The starting design was an antibody Fv, with VH and VL chains, modelled against a bacterial Ig domain-containing protein from Enterococcus. The target sequence may represent a single domain of that protein.

Target sequence: MKYKRNIKMKEYTLGKDTHVSGELLGDIKTIRLEVDGELKRGSTLEFTDKTAFNYYAIDKIKNKHSKVYMVAFDDNDQYVLKRRVKIK

Starting design: VH: EVKLVESGGGLVQPGGSLTLSCATSGFDFDERSMYWVRQTPEKRLEWVAYITSDGDLKYYSDAVKGRFTISRDNAKNTLFLQMSRLKSEDTAVYYCARKEGTPLEYWGQGTSVTVSS VL: DVVMTQTPLSLPVSLGDQASISCRSSQSRDDDDEPSEVHWYLQKPGQSPKLLIYKTHNRASGVPDRFSGSGSGTDFTLKISRVEAEDLGVYFCSQESKFPRITFGGGTKLEIK

This is the structural model for those sequences.
């Protein structure tokens, strides 16, 4: 594994963006958005050491005051980490 | 008004089985993840199990993994905990609970499980 | 696993006293964006736990302002400025130690001398 597992994301602009976009580092199989403590549907990605992602989020991020995280899981469905989605 | 009502507790012998139910109302159950938490006779609180709103992910504490199964019926707004190969250390009051944001804000009144010969 | 150590186990007080309860977690969450936050619950005799303080500082609805929470990192404190009879019971702290695991402190019984 060349990369320590991580998530890097662009800011999400409410009212303009439809997707949260960024890169996954390391072996991450699935990402899920967490909105105000509630985990949403997952998106399964093909494994590489560095993977671009584009997660459809417009139906899940509805106001700028929500606490939103992108949550990563490994190929055994085990939690890896989460990162705050910056909303403007 | 959010309501969580557990049922199905009782006295059972070691090695036995029991299924707990949690009837829910007052919120969109199919949009919410759910928890089972138990309180031992020593009054310690222990997380038992978790299930996502769609039922796709299920997680268990190490103490119950392989013996307990969490499930849900979203059409009936009901959460379940199927317990098998019960041990004396499973004796507890079992609560279903739901987060609001990050804390467990909603708790049922609990159902008592006693594992004794 | 994360251990939540709660002190004291028993806290006898007189009505009107200040009370202070400590909660320590065995680990920090440095590699996550999730803040190091705890929640506090009060369980009165014969009742299920009820949320008292969430996200370290915030009072739940209906909780009087004599209750306050503080802390960061691994050390967290609940204070009651003037204990009233309705405050008696067992207090628990909690933290989501590793998704979806919730770890509770061992409890602190607040009781009258």

All poses, contacts and outcomes described here came from structure prediction, and none was measured. Residues are numbered sequentially along each chain rather than by an antibody scheme.

On the VH side, Ser33 in CDR-H1 hydrogen-bonded to target Glu38 through both backbone and side chain. In CDR-H2, Leu57 lay against target Arg32, Phe73 and Asp77, while Tyr59 hydrogen-bonded to the Asp77 backbone.

On the VL side, Phe99 in CDR-L3 rested among target Leu39, Phe73 and Tyr79. In CDR-L1, Asp33 contacted target Tyr69 and Arg84, and Glu34 formed a salt bridge with target Lys82. Lys55 in CDR-L2 sat near target Lys67, bringing like charges together. Each design below was compared with the parent sequence, meaning the best one found up to that point.

## Design 1: VL position 33

VL Asp33Met ranked worse than the starting design. The CDR-L1 aspartate had leaned against target Tyr69 and Arg84 and hydrogen-bonded to the Arg84 backbone. With methionine, the calculation could not place the antibody reliably. Methionine is uncharged and a poor hydrogen-bond acceptor, so it was probably a weak substitute beside this basic stretch of the target. The change was dropped.

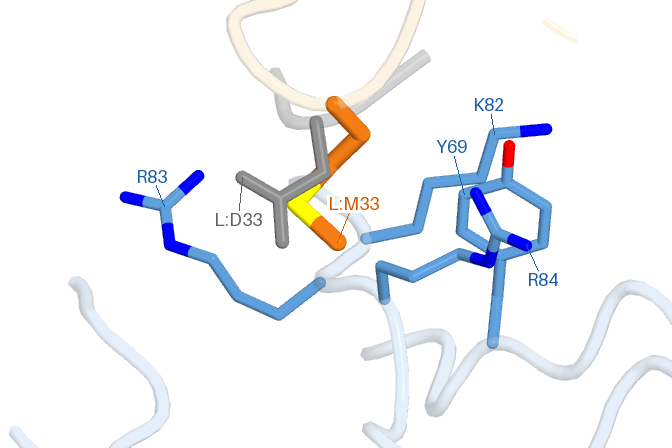
VL Asp33Met is shown with target Tyr69, Lys82, Arg83 and Arg84, with the old side chain in gray, the new one in orange and target residues in blue. Here and below, any dashes link polar atoms that lie close in one sampled model; the text goes by what most predictions agree on, which may be fewer bonds.

## Design 2: VH position 53 and VL position 55

VH Ser53Asp together with VL Lys55Phe was disfavored by the calculation. Ser53 in CDR-H2 had only grazed target Glu38 and Leu39, and Lys55 had been close to target Lys67. The variant yielded no dependable complex to inspect. Phenylalanine removed a like-charge pairing, but aspartate may have introduced another beside Glu38. The separate effects could not be distinguished, and neither change was kept.

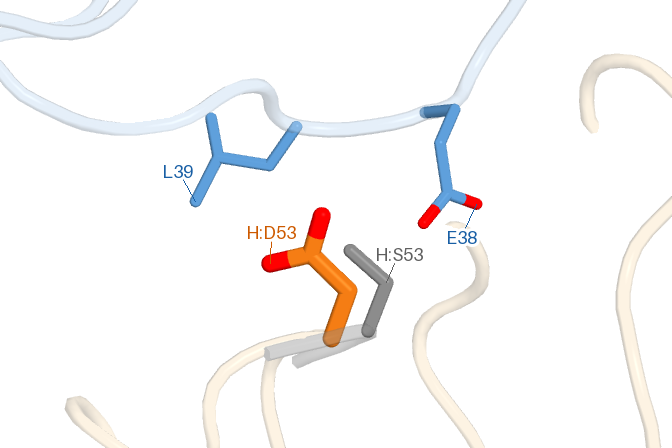
VH Ser53Asp is shown with target Glu38 and Leu39.

## Design 3: VL position 102

VL Ile102Tyr gave a predicted gain and entered the parent sequence. Neither residue at this CDR-L3 position touched the target consistently. New contacts appeared elsewhere: VH Lys99 in CDR-H3 settled against target Gly37 and hydrogen-bonded to its backbone, and VL Asp32 met target Lys82. The tyrosine may therefore have acted indirectly, by adjusting how the neighboring loops were presented.

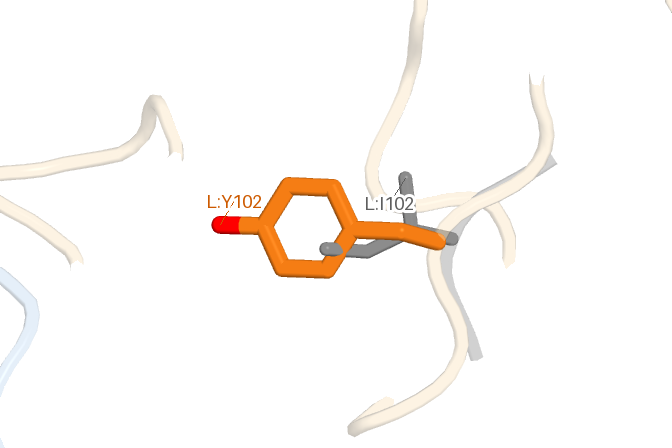
VL Ile102Tyr is shown, with no target residue near enough to be drawn.

## Design 4: VH position 59

VH Tyr59Trp scored below the parent sequence. Tryptophan preserved the tyrosine's contact with target Phe73 and its hydrogen bond to the Asp77 backbone, and added packing against Asp77. VH Thr52 also reached target Arg32.

Farther away, however, VH Lys99 lost its packing against target Gly37, and VL Asp31 and Asp32 lost hydrogen bonds to target Arg83 and Lys82, respectively. The larger ring seems to have been accommodated at the expense of the fit elsewhere. Tyrosine stayed.

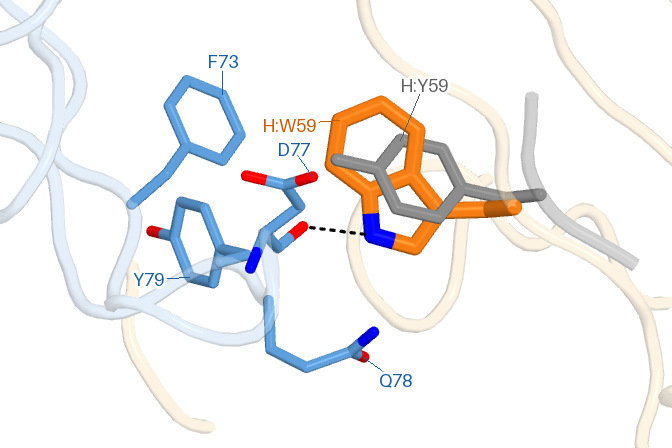
VH Tyr59Trp is shown with target Phe73, Asp77, Gln78 and Tyr79.

## Design 5: VH position 33 and VL position 37

Combining VH Ser33Glu with VL Glu37Asp produced a large predicted loss. Ser33 had been hydrogen-bonded to target Glu38, whereas Glu37 in CDR-L1 had only brushed target Lys67. No trustworthy pose emerged for the variant. Replacing a small hydrogen-bond donor with a longer, negative side chain facing Glu38 was the likelier cause, though the VL change may have contributed. Both were discarded.

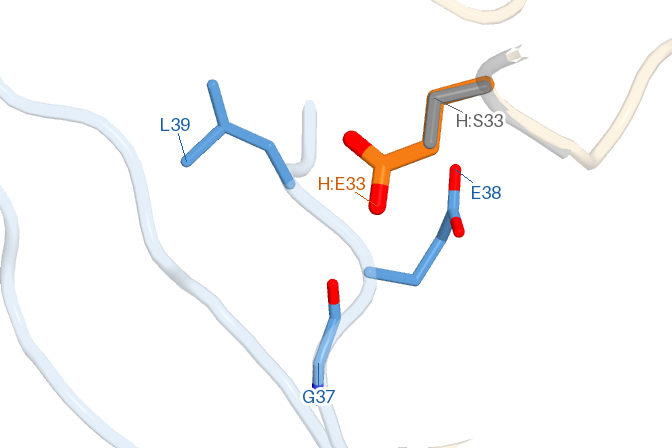
VH Ser33Glu is shown with target Gly37, Glu38 and Leu39, with the variant overlaid on the earlier design's pose.

## Design 6: VH position 31

VH Glu31Ser ranked about level with the parent sequence. Both side chains at this CDR-H1 position made only marginal contact with target Glu38. Removing an acid near another acid might have been expected to help, but this one was apparently too peripheral to matter. The parent sequence kept its glutamate.

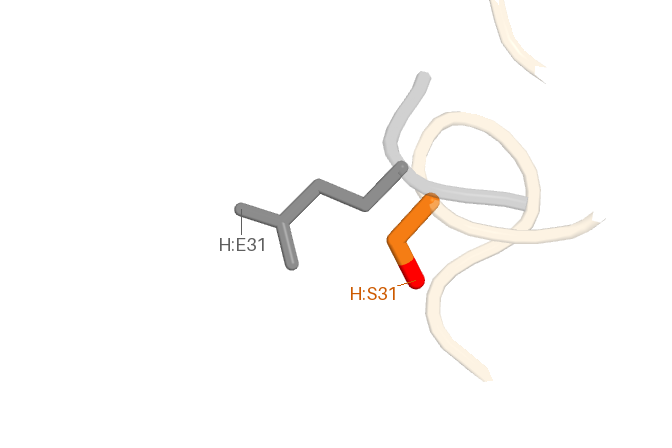
VH Glu31Ser is shown, with no target residue within drawing range.

## Design 7: VL position 98

The calculation favored VL Lys98Arg, which was carried forward. Lysine in CDR-L3 had rested against target Tyr79. Arginine maintained that contact and added a hydrogen bond to the Tyr79 backbone. With the charge unchanged, the benefit plausibly came from the guanidinium group, which offers a flat packing surface and more hydrogen-bond donors.

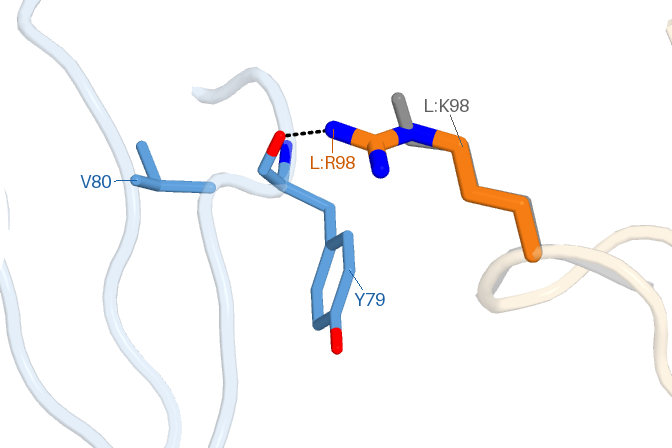
VL Lys98Arg is shown with target Tyr79 and Val80.

## Design 8: VL positions 32 and 100

VL Asp32Glu with VL Pro100Trp scored above the parent sequence, and both changes were adopted. Neither original residue had a persistent target contact in this comparison. Glu32 in CDR-L1 just reached target Lys82, while Trp100 in CDR-L3 lay against target Tyr79.

The gain came despite the loss of a salt bridge from VH Arg32 to target Glu38, and of packing by VH Lys99 on target Gly37 and VL Asp33 on target Arg83. Covering an aromatic target residue with a broad indole ring is an attractive explanation, but neither change was tested alone.

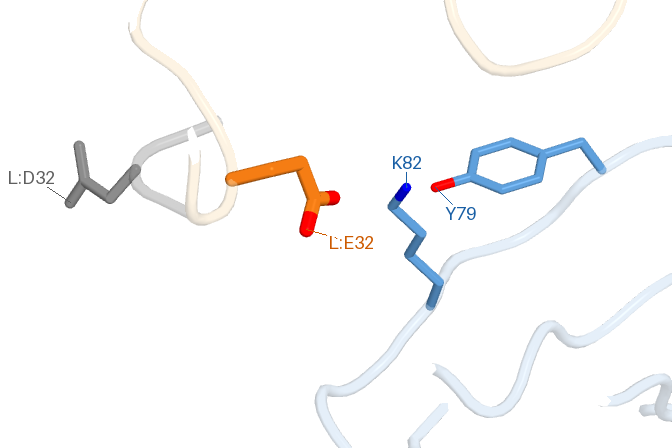
VL Asp32Glu is shown with target Tyr79 and Lys82, with the old binder overlaid on the new pose.

## Design 9: VH position 50

VH Tyr50Leu brought no clear predicted gain or loss. The CDR-H2 tyrosine had skimmed target Leu39, and the shorter leucine had no regular contact with the target. That light touch apparently contributed little. The change was not adopted.

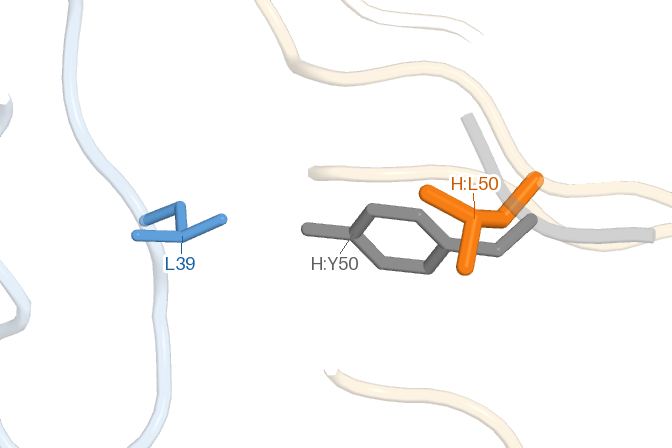
VH Tyr50Leu is shown with target Leu39.

## Design 10: VH position 52 and VL position 60

The pairing of VH Thr52Ser and VL Ala60Phe was computed to be favorable, and this design became the parent sequence. Thr52 in CDR-H2 had lightly touched target Arg32 and Leu39, and serine retained only the faint Arg32 contact. VL position 60 in CDR-L2 did not engage the target consistently with either residue. Meanwhile, VL Phe99 lost its contact with target Tyr79. These contacts did not explain the gain or reveal which change was responsible.

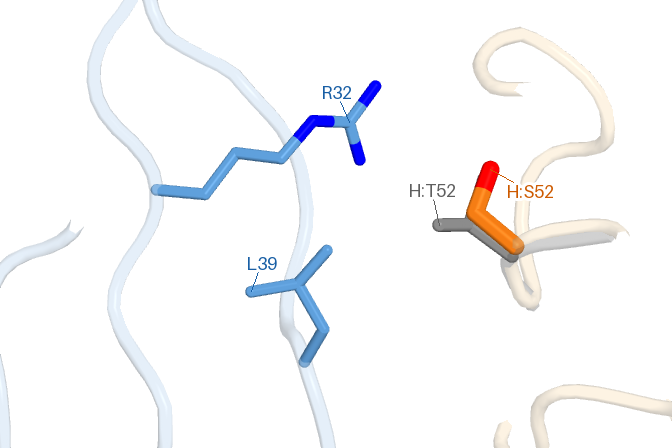
VH Thr52Ser is shown with target Arg32 and Leu39.

## Design 11: VL position 98

VL Arg98Pro ranked worse than the parent sequence. Both residues lay against target Tyr79, and the arginine's earlier hydrogen bond was not seen in this comparison, so the contacts offered no clear explanation. Proline may have constrained CDR-L3 unhelpfully, or the long, positive side chain may have mattered in itself. Arginine was retained.

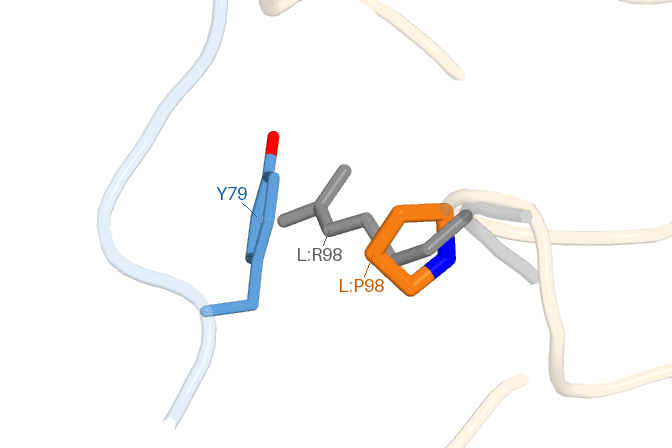
VL Arg98Pro is shown with target Tyr79.

## Design 12: VH position 52

VH Ser52Asp scored far below the parent sequence. Where serine had hardly touched target Arg32, aspartate formed a salt bridge with it. However, VH Asp54 lost its own bridge to that arginine and paired with target Arg41 instead, and VH Leu57 lost its packing against the same Arg32. VH Lys99 regained packing on target Gly37, and VL Glu37 formed a bridge to target Lys67.

The new acid appears to have competed for an arginine that was already well engaged, disturbing the fit of CDR-H2. The added salt bridges did not compensate, and serine stayed.

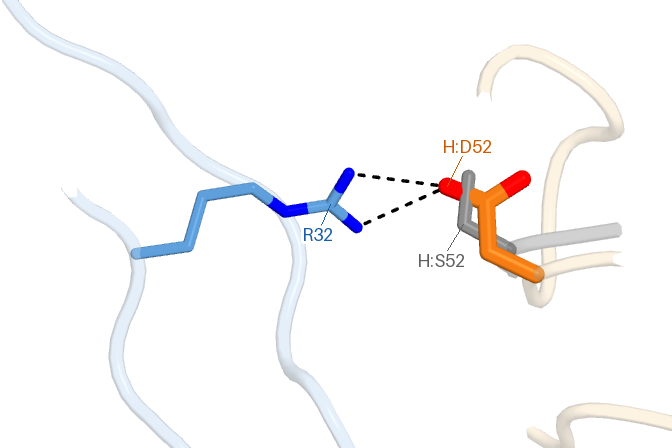
VH Ser52Asp is shown with target Arg32.

## Design 13: VH positions 59 and 101

VH Tyr59Phe plus VH Gly101Val was computed to be strongly unfavorable. Tyr59 had hydrogen-bonded to the backbone of target Asp77 and Tyr79. Phenylalanine, lacking the hydroxyl, lost those bonds and only grazed target Phe73 and Asp77. In CDR-H3, glycine and valine alike made slight contact with target Asp36 and Gly37.

The missing hydroxyl was the most visible cost, although a branched residue in place of glycine could also have strained CDR-H3. Neither change went forward.

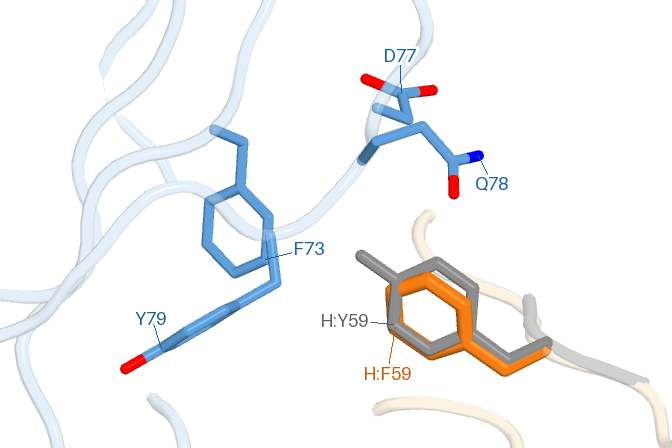
VH Tyr59Phe is shown with target Phe73, Asp77, Gln78 and Tyr79.

## Design 14: VH position 101 and VL position 34

A large predicted loss followed VH Gly101Glu with VL Glu34Leu. Gly101 had sat at the edge of target Asp36 and Gly37, and Glu34 had formed a salt bridge with target Lys82. The variant's position on the target was too uncertain to interpret. Leucine could not maintain the bridge, and the new glutamate may have been repelled by Asp36. Either could account for the result, and both were dropped.

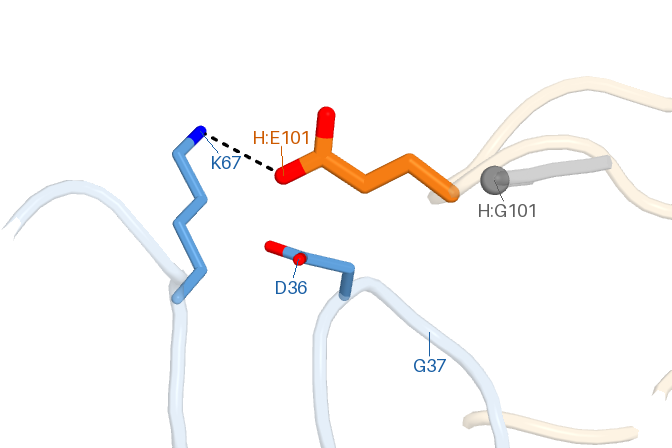
VH Gly101Glu is shown with target Asp36, Gly37 and Lys67.

## Design 15: VH positions 53 and 57

VH Ser53Leu with VH Leu57Pro ranked far worse than the parent sequence. Ser53 had scarcely met target Leu39, whereas leucine lay against target Lys40 and Arg41. Leu57 had spanned target Arg32, Phe73 and Asp77; proline kept Phe73 but exchanged the others for Leu39. VH Asp30 and Glu31 gained polar contacts with target Arg41, and VH Ser52 hydrogen-bonded to target Arg32.

This pattern suggests that CDR-H2 was reshaped or shifted into a less suitable fit, though the changes could not be assessed separately. Neither was kept.

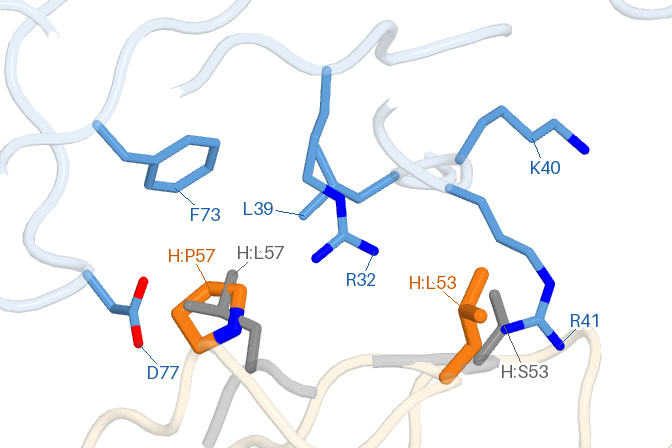
VH Leu57Pro and VH Ser53Leu are shown with target Arg32, Leu39, Lys40, Arg41, Phe73 and Asp77.

## The resulting sequence and its interface

Design 10 was the best overall, ranking far better than the starting design and giving a confidently predicted interface. It carried VH Thr52Ser and VL Asp32Glu, Ala60Phe, Lys98Arg, Pro100Trp and Ile102Tyr.

Final design: VH: EVKLVESGGGLVQPGGSLTLSCATSGFDFDERSMYWVRQTPEKRLEWVAYISSDGDLKYYSDAVKGRFTISRDNAKNTLFLQMSRLKSEDTAVYYCARKEGTPLEYWGQGTSVTVSS VL: DVVMTQTPLSLPVSLGDQASISCRSSQSRDDEDEPSEVHWYLQKPGQSPKLLIYKTHNRFSGVPDRFSGSGSGTDFTLKISRVEAEDLGVYFCSQESRFWRYTFGGGTKLEIK

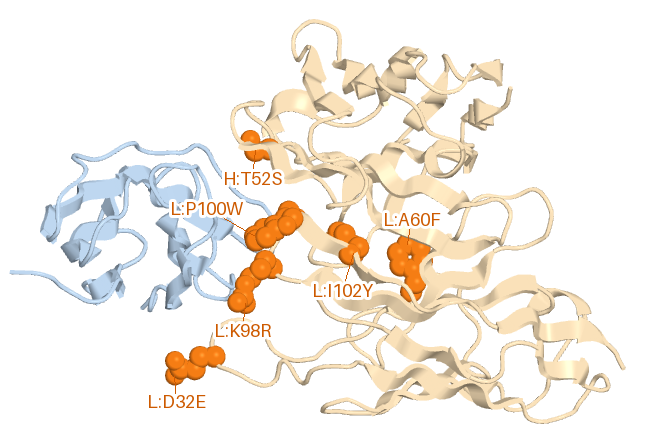
The whole final complex is shown with the target in pale blue, the binder in pale orange and side chains that differ from the start as orange spheres.

The predictions favored nonpolar coverage of target Phe73, on a strand, and of Leu39 and Tyr79, in loops. VH Leu57 and VL Phe99 shared Phe73, with Phe99 also covering Leu39. VL Arg98 and Trp100 supplied long or broad side chains against Tyr79. At VH position 59, tyrosine was preferred to the bulkier tryptophan, and its hydroxyl suited the backbone of target Asp77 and Tyr79.

Around this patch, the favored design matched the target's polar groups. Target Glu38 was held by the small donor VH Ser33 and the basic VH Arg32, whose salt bridge was present in the final model. VH Lys99 hydrogen-bonded to the target Gly37 backbone. The acids VH Asp54 and VL Glu34 paired with target Arg32 and Lys82, and aspartate was preferred to methionine at VL position 33. Tyrosine at VL position 102 was favored without direct contact. VL Lys55 remained near target Lys67, and its replacement was never tested alone.

The calculations argued against a competing acid at VH position 52 and proline at VL position 98. With less certainty, because the changes came in pairs, they also disfavored new acids facing target Asp36 or Glu38, replacing VH Gly101 or Leu57, and removing the VH Tyr59 hydroxyl or the VL Glu34 charge. Overall, they favored extending coverage of target Tyr79 while preserving the existing polar pairings and CDR-H2 packing.